Nanobody variants against a Chlorobiaceae carboxylesterase

An arginine ringed by acidic binder side chains marks this site on the target, carboxylesterase 2 from Chlorobiaceae. The binder is a nanobody that meets it with its CDR loops and part of its framework. All structures and outcomes described here are computed, and none is measured.

Target sequence: MPRNNTMQLTYLDRPSSSPATPAQLLILLHGYGSNERDLYQIGPYVSDRHRIISVRAPLVLEREMYAWFPLAFTPEGIRVDREEAARARVLLCDFLREITRTHLPEGGKPWLMGFSQGAVMSYLAALNEPGLVSGVIALSGQLPDNAEELNLQHDHFRKLPFLVMHGTYDDVLPVGNGTQAREWLSGNIEDITYHQYGMGHEIIPEQLDQIREWLARKS

Starting nanobody: QVQLVESGGALVQPGGSLRLSCAASGFTFSISEMRWYRQAPGKEREWVAAIFYDDGEKTYEDSVKGRFTISRDDARNTVYLQMNSLKPEDTAVYYCAAKLGTVVRGPVGIGLGLHWGQGTQVTVSS

Folding the sequences together gives this model.
Amino acid sequence: MPRNNTMQLTYLDRPSSSPATPAQLLILLHGYGSNERDLYQIGPYVSDRHRIISVRAPLVLEREMYAWFPLAFTPEGIRVDREEAARARVLLCDFLREITRTHLPEGGKPWLMGFSQGAVMSYLAALNEPGLVSGVIALSGQLPDNAEELNLQHDHFRKLPFLVMHGTYDDVLPVGNGTQAREWLSGNIEDITYHQYGMGHEIIPEQLDQIREWLARKS
Amino acid sequence: QVQLVESGGALVQPGGSLRLSCAASGFTFSISEMRWYRQAPGKEREWVAAIFYDDGEKTYEDSVKGRFTISRDDARNTVYLQMNSLKPEDTAVYYCAAKLGTVVRGPVGIGLGLHWGQGTQVTVSS
Repeated sequence: MPRNNTMQLTYLDRPSSSPATPAQLLILLHGYGSNERDLYQIGPYVSDRHRIISVRAPLVLEREMYAWFPLAFTPEGIRVDREEAARARVLLCDFLREITRTHLPEGGKPWLMGFSQGAVMSYLAALNEPGLVSGVIALSGQLPDNAEELNLQHDHFRKLPFLVMHGTYDDVLPVGNGTQAREWLSGNIEDITYHQYGMGHEIIPEQLDQIREWLARKS
Repeated sequence: QVQLVESGGALVQPGGSLRLSCAASGFTFSISEMRWYRQAPGKEREWVAAIFYDDGEKTYEDSVKGRFTISRDDARNTVYLQMNSLKPEDTAVYYCAAKLGTVVRGPVGIGLGLHWGQGTQVTVSS
């Protein structure tokens, strides 16, 4: 089969065990310093009906350790290169177009589930191109601080459902990032669901049940 | 608290063999990617081998392929490095490292990046 620009991002593909009609697709976006295997195995726990695509981020930090965009760790905190984040977002959106053509030929748009830096990427994709996605599950993430400037397609964006989840003692991205995302989204979208958990920068089994229920309702 | 304790480092002659062990505690070993690194005198720490938890896939740095074997025993929370046909250039401090999975079984949070052991010295000399 001929390849296109989608083939420039590496991914794992798991067909659904109980395929929906029409077909449905869930894209998993791992965090900084992780890889495509990390979230891949939770796919069956959050949906039997979605095809699971777990994407490897394009920046190589080290063998089996990847990132969407670089981070600078300074005494004042983590710095983000916004130009690199925007380049990563372009790559992700191009991938979403191609994976959609490949796996949703009868129509439909993928769902995004991102953890940490992958959640940031999910926000960036939805803000810049809300027509590319069906909804977002943002896990332990951070809403871009320029979200208001990016929300140029407000009428499309406001119709997207969001599930936002965060750990109360997260020492990488403090829980204020989750509550700030909830606050901004509550003023800008129609359908937000927010949960907090007694956990750190991680995913726990209780979240998987709630993600499954949420996806079943919204899909 | 994450702990990784390497053992088995020794002085051996060229052509000899050693088996390194790394005992792990303080995290869910069965969903963690385990790795070996080494640092030769005056050089940067370099990756040697990795073993994945989901399918048991093993990967190796080119210079050790066919000579080194990584393995894991999830019942004992231990990762091993079997080193055969040792060469003087294999002389290094060998470090065990864990890349913890994002999904954990329990309430304890896990940080980003790699968690490191203290190292075990391997010296290959005649």

Numbering runs sequentially along each chain, without an antibody scheme, and the target's arginine is Arg37. Each round applies one or more changes to the running best nanobody and compares the variant with it.

1. What follows from p.Thr102Tyr and p.Val103Leu in CDR3? Prediction: computed affinity stays about level, and the start remains the running best. Thr102 hydrogen-bonds to target Asp38 and nestles against Leu39, Phe115, Glu202 and Ile203. Tyrosine keeps much of that packing and the backbone pairing with Ile203, but bonds to target Ser34 instead of Asp38. Leu103 still touches target Ile42 and exchanges Ile203 for Leu208. Gains and losses may roughly cancel.

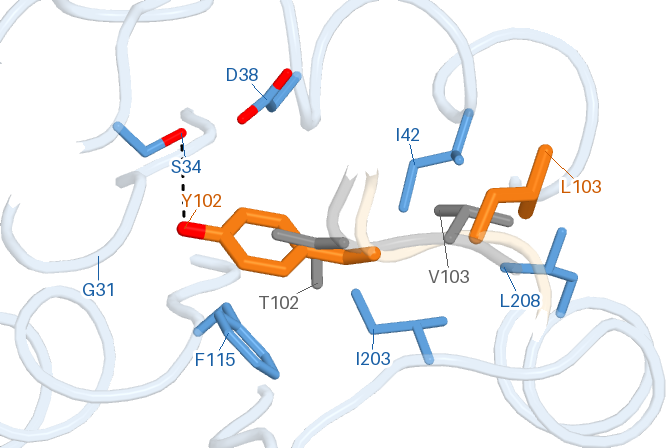
Changes p.Thr102Tyr and p.Val103Leu, with old side chains gray, new ones orange, and target residues including Ser34, Asp38 and Ile42 blue. Throughout, dashed lines are the polar contacts of just the one model drawn; the text counts only contacts that most of the models share.

2. How does p.Pro107Leu in CDR3 fare? Prediction: the variant is a poorer predicted binder, so proline stays. Pro107 has no consistent target contact at this stage, and the leucine variant cannot be placed reliably, so contacts do not explain the result. Proline restricts the backbone and may help shape the loop.

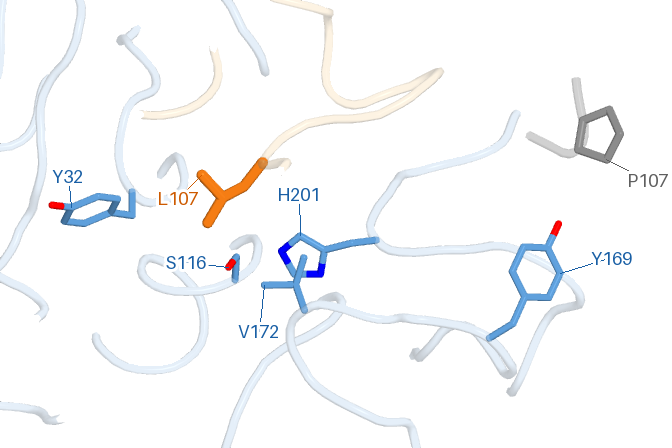
Change p.Pro107Leu, laid onto the earlier design's pose, with target Tyr32, Val172 and His201.

3. What do p.Val103Phe and p.Gly106Asp do together in CDR3? Prediction: modelled affinity rises sharply, and both are carried forward. Valine reaches target Ile42 and Ile203, while phenylalanine also covers Ile204, Pro205 and Leu208. Gly106 only grazes target Glu202, and Asp106 finds no lasting partner. Nearby, binder Pro107 now meets target Met199, and the backbone of binder Val108 bonds to Glu202. Fuller burial of a hydrophobic patch is a plausible cause, although the changes are not tested separately.

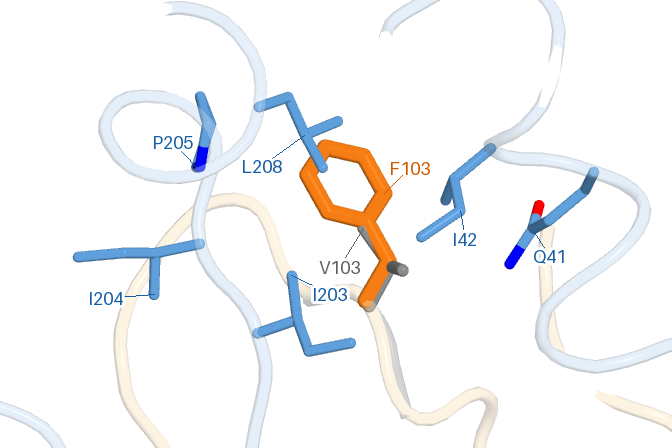
Change p.Val103Phe with target Ile42, Ile203, Ile204, Pro205 and Leu208.

4. What is the effect of p.Asp54Glu in CDR2? Prediction: computed affinity falls steeply, and aspartate is retained. Asp54 forms a salt bridge with target Arg37, as do binder Asp55 and Glu57. Glutamate preserves the charge but adds a methylene group, and the variant has no dependable bound arrangement. This acidic cluster may need a particular reach as well as negative charge.

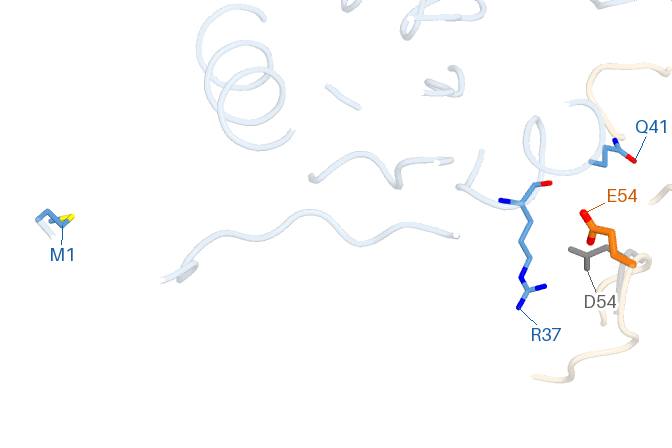
Change p.Asp54Glu with target Met1, Arg37 and Gln41.

5. How does the design respond to p.Glu33Asp in CDR1? Prediction: it becomes a far poorer predicted binder, and the change is dropped. Glu33 hydrogen-bonds to Asn35 in a target loop. The shorter aspartate might not span that gap, but the variant's placement is too uncertain to confirm this.

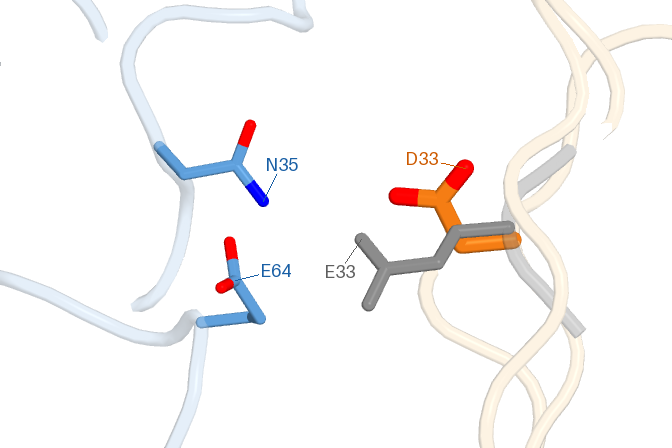
Change p.Glu33Asp with target Asn35 and Glu64.

6. What happens with p.Phe52Glu in CDR2? Prediction: there is a large fall in expected affinity, so phenylalanine stays. Its ring lies against target Arg37 and Glu64, whereas the variant yields no trustworthy complex. Glutamate could in principle pair with the arginine, but it probably sacrifices the broad packing surface and brings a like charge toward Glu64.

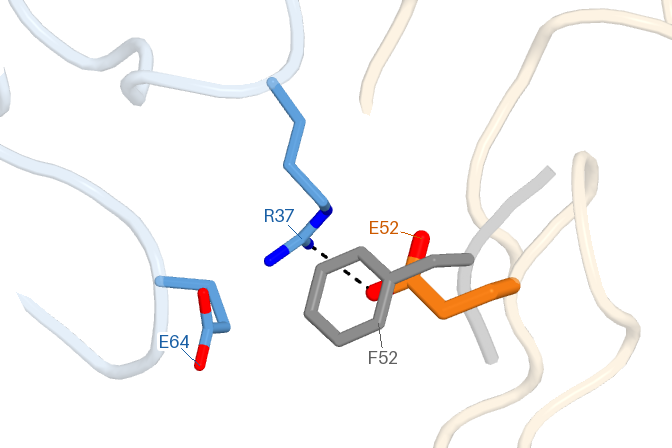
Change p.Phe52Glu with target Arg37 and Glu64.

7. What comes of combining p.Asp54Glu in CDR2 with p.Thr102Ile in CDR3? Prediction: this is a much poorer predicted binder, and neither change is kept. The original residues engage target Arg37 and Asp38 respectively, and their replacements cannot be located with confidence. Isoleucine lacks threonine's hydroxyl, but p.Asp54Glu alone already causes a large fall, so this round says little about position 102.

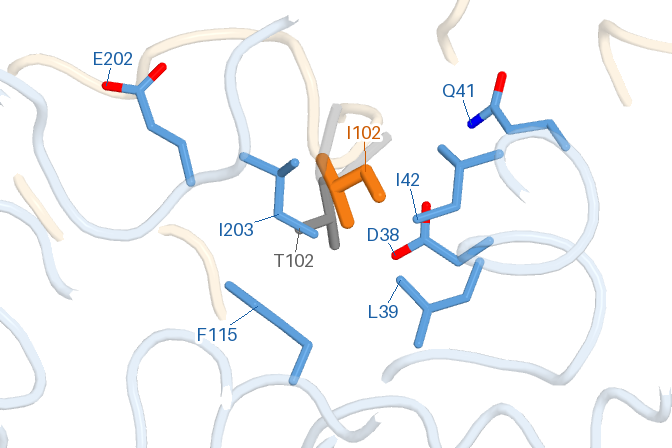
Change p.Thr102Ile with target Asp38, Leu39, Phe115 and Ile203.

8. Where does p.Val104Ala in CDR3 leave the design? Prediction: modelled affinity is essentially unchanged, and the running best keeps valine. Alanine gives up packing against target Glu202 but preserves the backbone hydrogen bond to Ile203. Meanwhile, binder Ile110 gains contact with target Phe115 and His201, including a backbone bond to the latter. Either these additions compensate, or position 104 contributes mainly through its backbone.

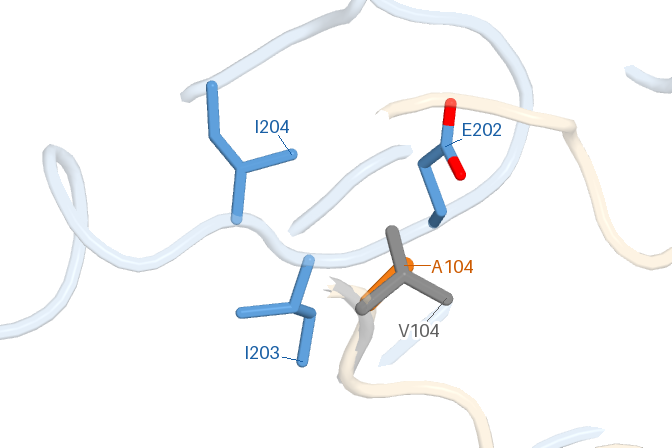
Change p.Val104Ala with target Glu202, Ile203 and Ile204.

9. How do p.Tyr53Phe in CDR2 and p.Ile110Gly in CDR3 fare as a pair? Prediction: they give a better predicted binder, which becomes the running best. Either ring at position 53 rests on target Gln41. Ile110 only brushes target His201 and Glu202, whereas the Gly110 backbone bonds to Glu202, and neighbouring Gly109 pairs with the His201 backbone. Binder Asp54 also adds packing against target Arg37. Glycine's flexibility may let the loop settle closer, though neither change can be credited alone.

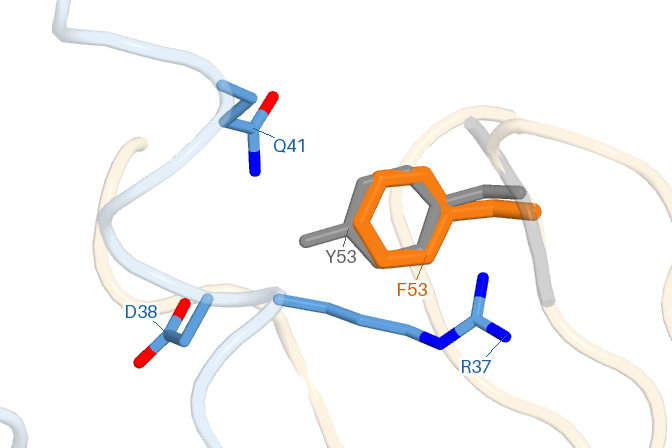
Change p.Tyr53Phe with target Arg37, Asp38 and Gln41.

10. What results from p.Thr102Leu and p.Val108Leu in CDR3? Prediction: computed affinity falls a long way, and both are set aside. Beforehand, Thr102 hydrogen-bonds to target Asp38, and the Val108 backbone to target Glu202. Afterward, the binding geometry is unresolved. Losing the hydroxyl at 102 is a reasonable suspect, but extra bulk at 108 could also contribute.

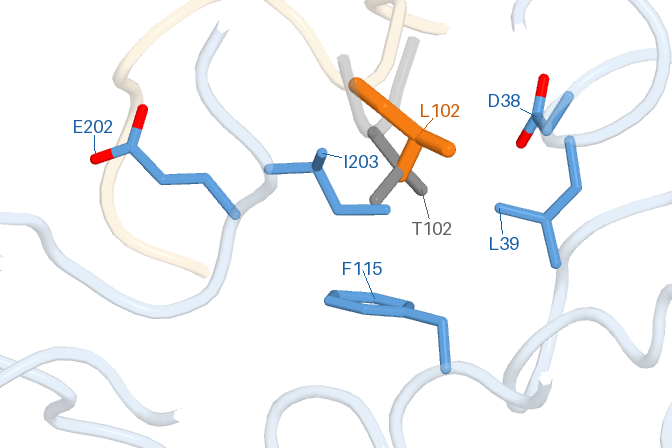
Change p.Thr102Leu with target Asp38, Leu39, Phe115, Glu202 and Ile203.

11. What does p.Phe29Ser do in CDR1? Prediction: expected affinity rises, and serine is carried forward. Neither residue touches the target consistently. Elsewhere, binder Lys99 gains a hydrogen bond to target Ser34, while binder Glu33 loses its bond to Asn35 and binder Phe53 its packing against Gln41. These mixed shifts do not explain the gain, which may come indirectly from loop shape.

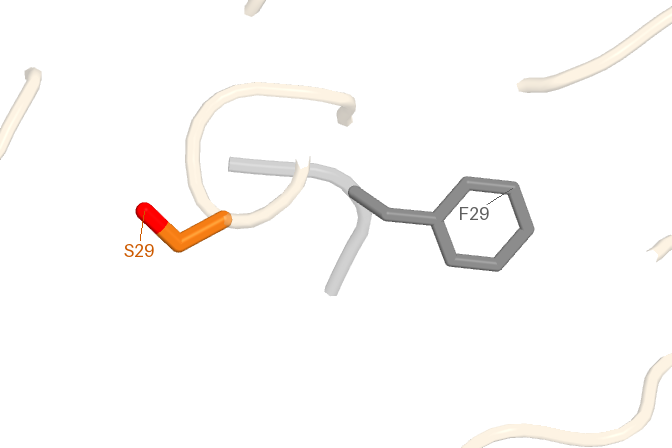
Change p.Phe29Ser, with no target residue near enough to be drawn.

12. What is the outcome of p.Glu33Pro in CDR1 with p.Phe52Tyr in CDR2? Prediction: the pair makes a far poorer predicted binder and is not retained. Glu33 now only skims target Asn35, while Phe52 still lies against target Arg37 and Glu64. No reliable placement emerges for the variant. Proline could distort the backbone, or tyrosine's hydroxyl could crowd the interface, and this round cannot distinguish the two.

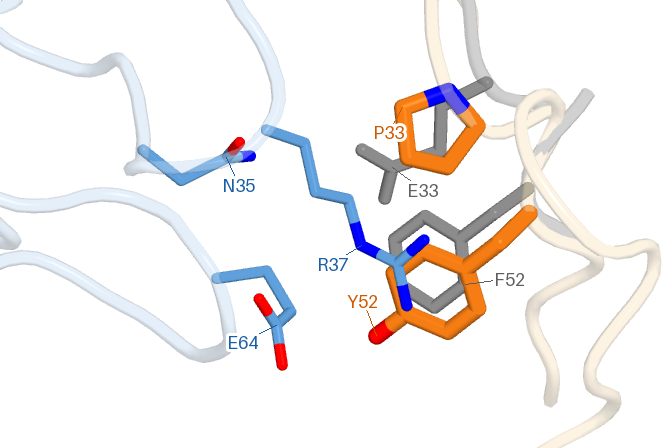
Changes p.Glu33Pro and p.Phe52Tyr, laid onto the earlier design's pose, with target Asn35, Arg37 and Glu64.

13. How does the design take p.Phe103Val and p.Gly110Ala in CDR3? Prediction: modelled affinity falls, so the running best stands. Valine keeps target Ile42 and Ile203 but no longer reaches Ile204, Pro205 or Leu208. Ala110 loses the backbone bond to target Glu202, and binder Gly109 loses its pairing with His201, although binder Asp54 gains a bond to target Gln41. This fits the readings of rounds 3 and 9 without isolating either position.

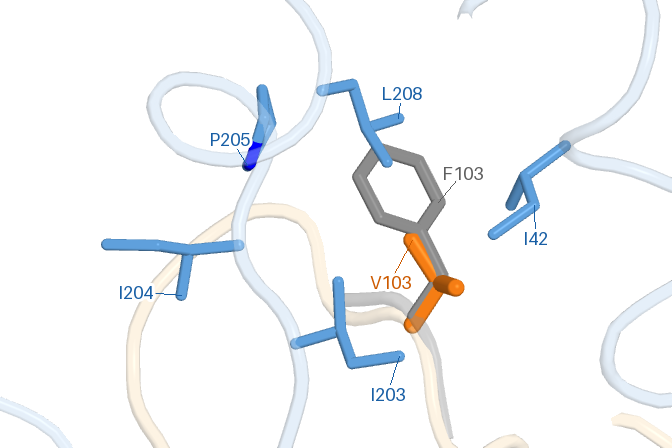
Change p.Phe103Val with target Ile42, Ile203, Ile204, Pro205 and Leu208.

14. What follows from p.Lys99Asp and p.Gly101Pro in CDR3? Prediction: a much poorer predicted binder results, and both changes are dropped. Lys99 hydrogen-bonds to target Ser34, whereas aspartate makes only glancing contact with Asn35. Position 101 hardly meets target Asp38 in either form. Farther along, binder Gly109 and Gly110 lose their backbone bonds, and Pro107 leaves target Ile204. Reversing a charge near acidic Asp38, stiffening the loop, or both may be responsible.

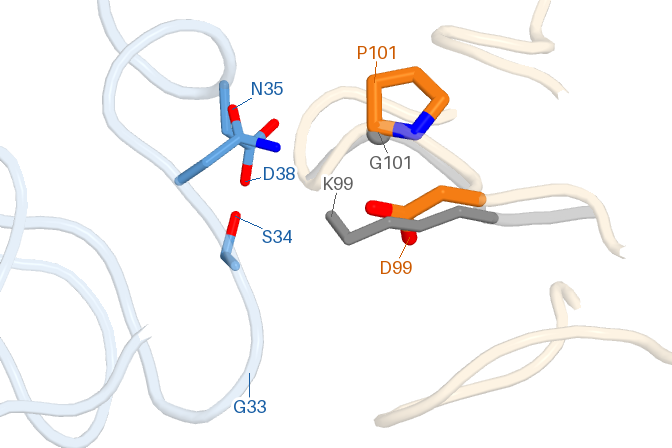
Changes p.Lys99Asp and p.Gly101Pro with target Gly33, Ser34, Asn35 and Asp38.

15. What is the effect of p.Thr59Asp in CDR2? Prediction: the variant is a better predicted binder and takes over as the running best. Threonine has no regular target partner, while aspartate forms a salt bridge with target Arg63. That attraction seems to outweigh the like charge of nearby target Glu64. Binder Glu33 also regains its bond to Asn35, and binder Arg35 adds one to the Glu64 backbone.

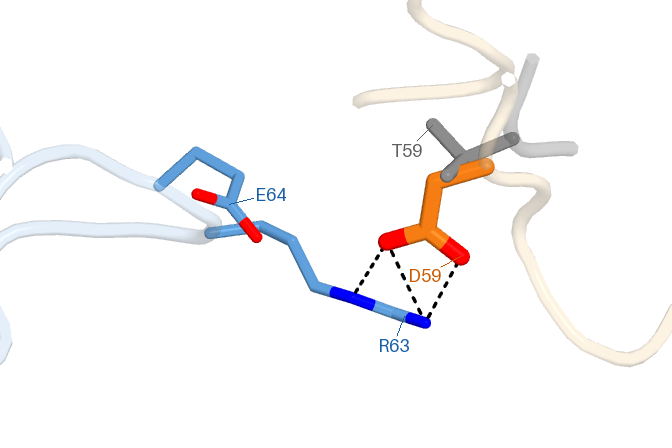
Change p.Thr59Asp with target Arg63 and Glu64.

16. What happens with p.Thr102Phe in CDR3? Prediction: computed affinity falls sharply, and threonine stays. Phenylalanine retains only packing against target Ile203, losing the hydrogen bonds to Asp38 and Ile203. The nanobody shifts, so that its Phe103 leaves target Ile42 and its Val104 parts from Glu202 and Ile203, although its Lys99 gains a salt bridge with Asp38. Size alone is an unlikely explanation, since tyrosine is tolerated in round 1. A hydroxyl may be what matters, though that round involves a second change and an earlier design.

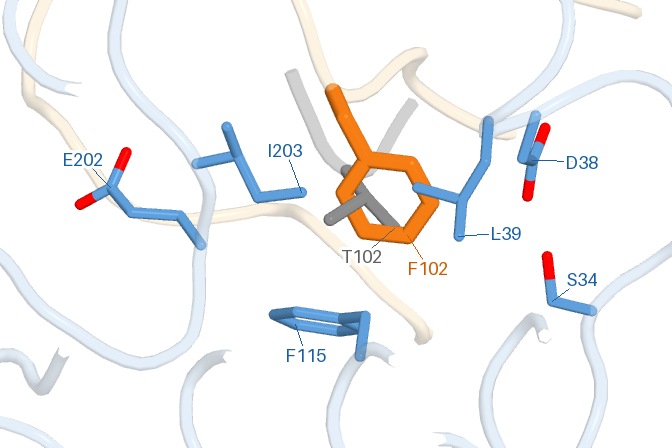
Change p.Thr102Phe with target Ser34, Asp38, Phe115 and Ile203.

The overall best is the design from round 15, a far better predicted binder than the start, with a confidently modelled interface. It carries p.Phe29Ser, p.Tyr53Phe, p.Thr59Asp, p.Val103Phe, p.Gly106Asp and p.Ile110Gly.

Final nanobody: QVQLVESGGALVQPGGSLRLSCAASGFTSSISEMRWYRQAPGKEREWVAAIFFDDGEKDYEDSVKGRFTISRDDARNTVYLQMNSLKPEDTAVYYCAAKLGTFVRDPVGGGLGLHWGQGTQVTVSS

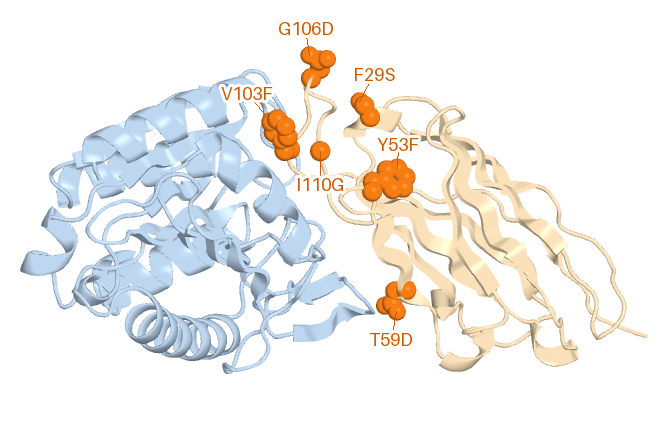
The whole final complex, with the target pale blue, the binder pale orange, and side chains that differ from the start as orange spheres.

In CDR3, the predictions favor threonine at 102, where a small hydroxyl-bearing residue bonds to target Asp38 while the backbones of 102 and 104 pair with target Ile203. Paired changes also support a large aromatic at 103 for the hydrophobic patch around target Ile42 and Leu208, glycine at 110 beside target His201 and Glu202, and keeping Lys99 and Gly101. Proline is preferred to leucine at 107, while 104 accepts valine or alanine.

In CDR1 and CDR2, they favor acidic side chains facing the target's arginines, with aspartate at 54 for Arg37 and at 59 for Arg63, along with phenylalanine at 52, glutamate at 33 and serine at 29. Binder Arg35, Tyr37 and Trp47 also hold the target's Glu62 to Met65 stretch, but are never varied. The predictions argue against purely hydrophobic replacements at 102, an acid at 52, and exchanging aspartate and glutamate at 33 or 54, where length appears to matter even when charge is preserved.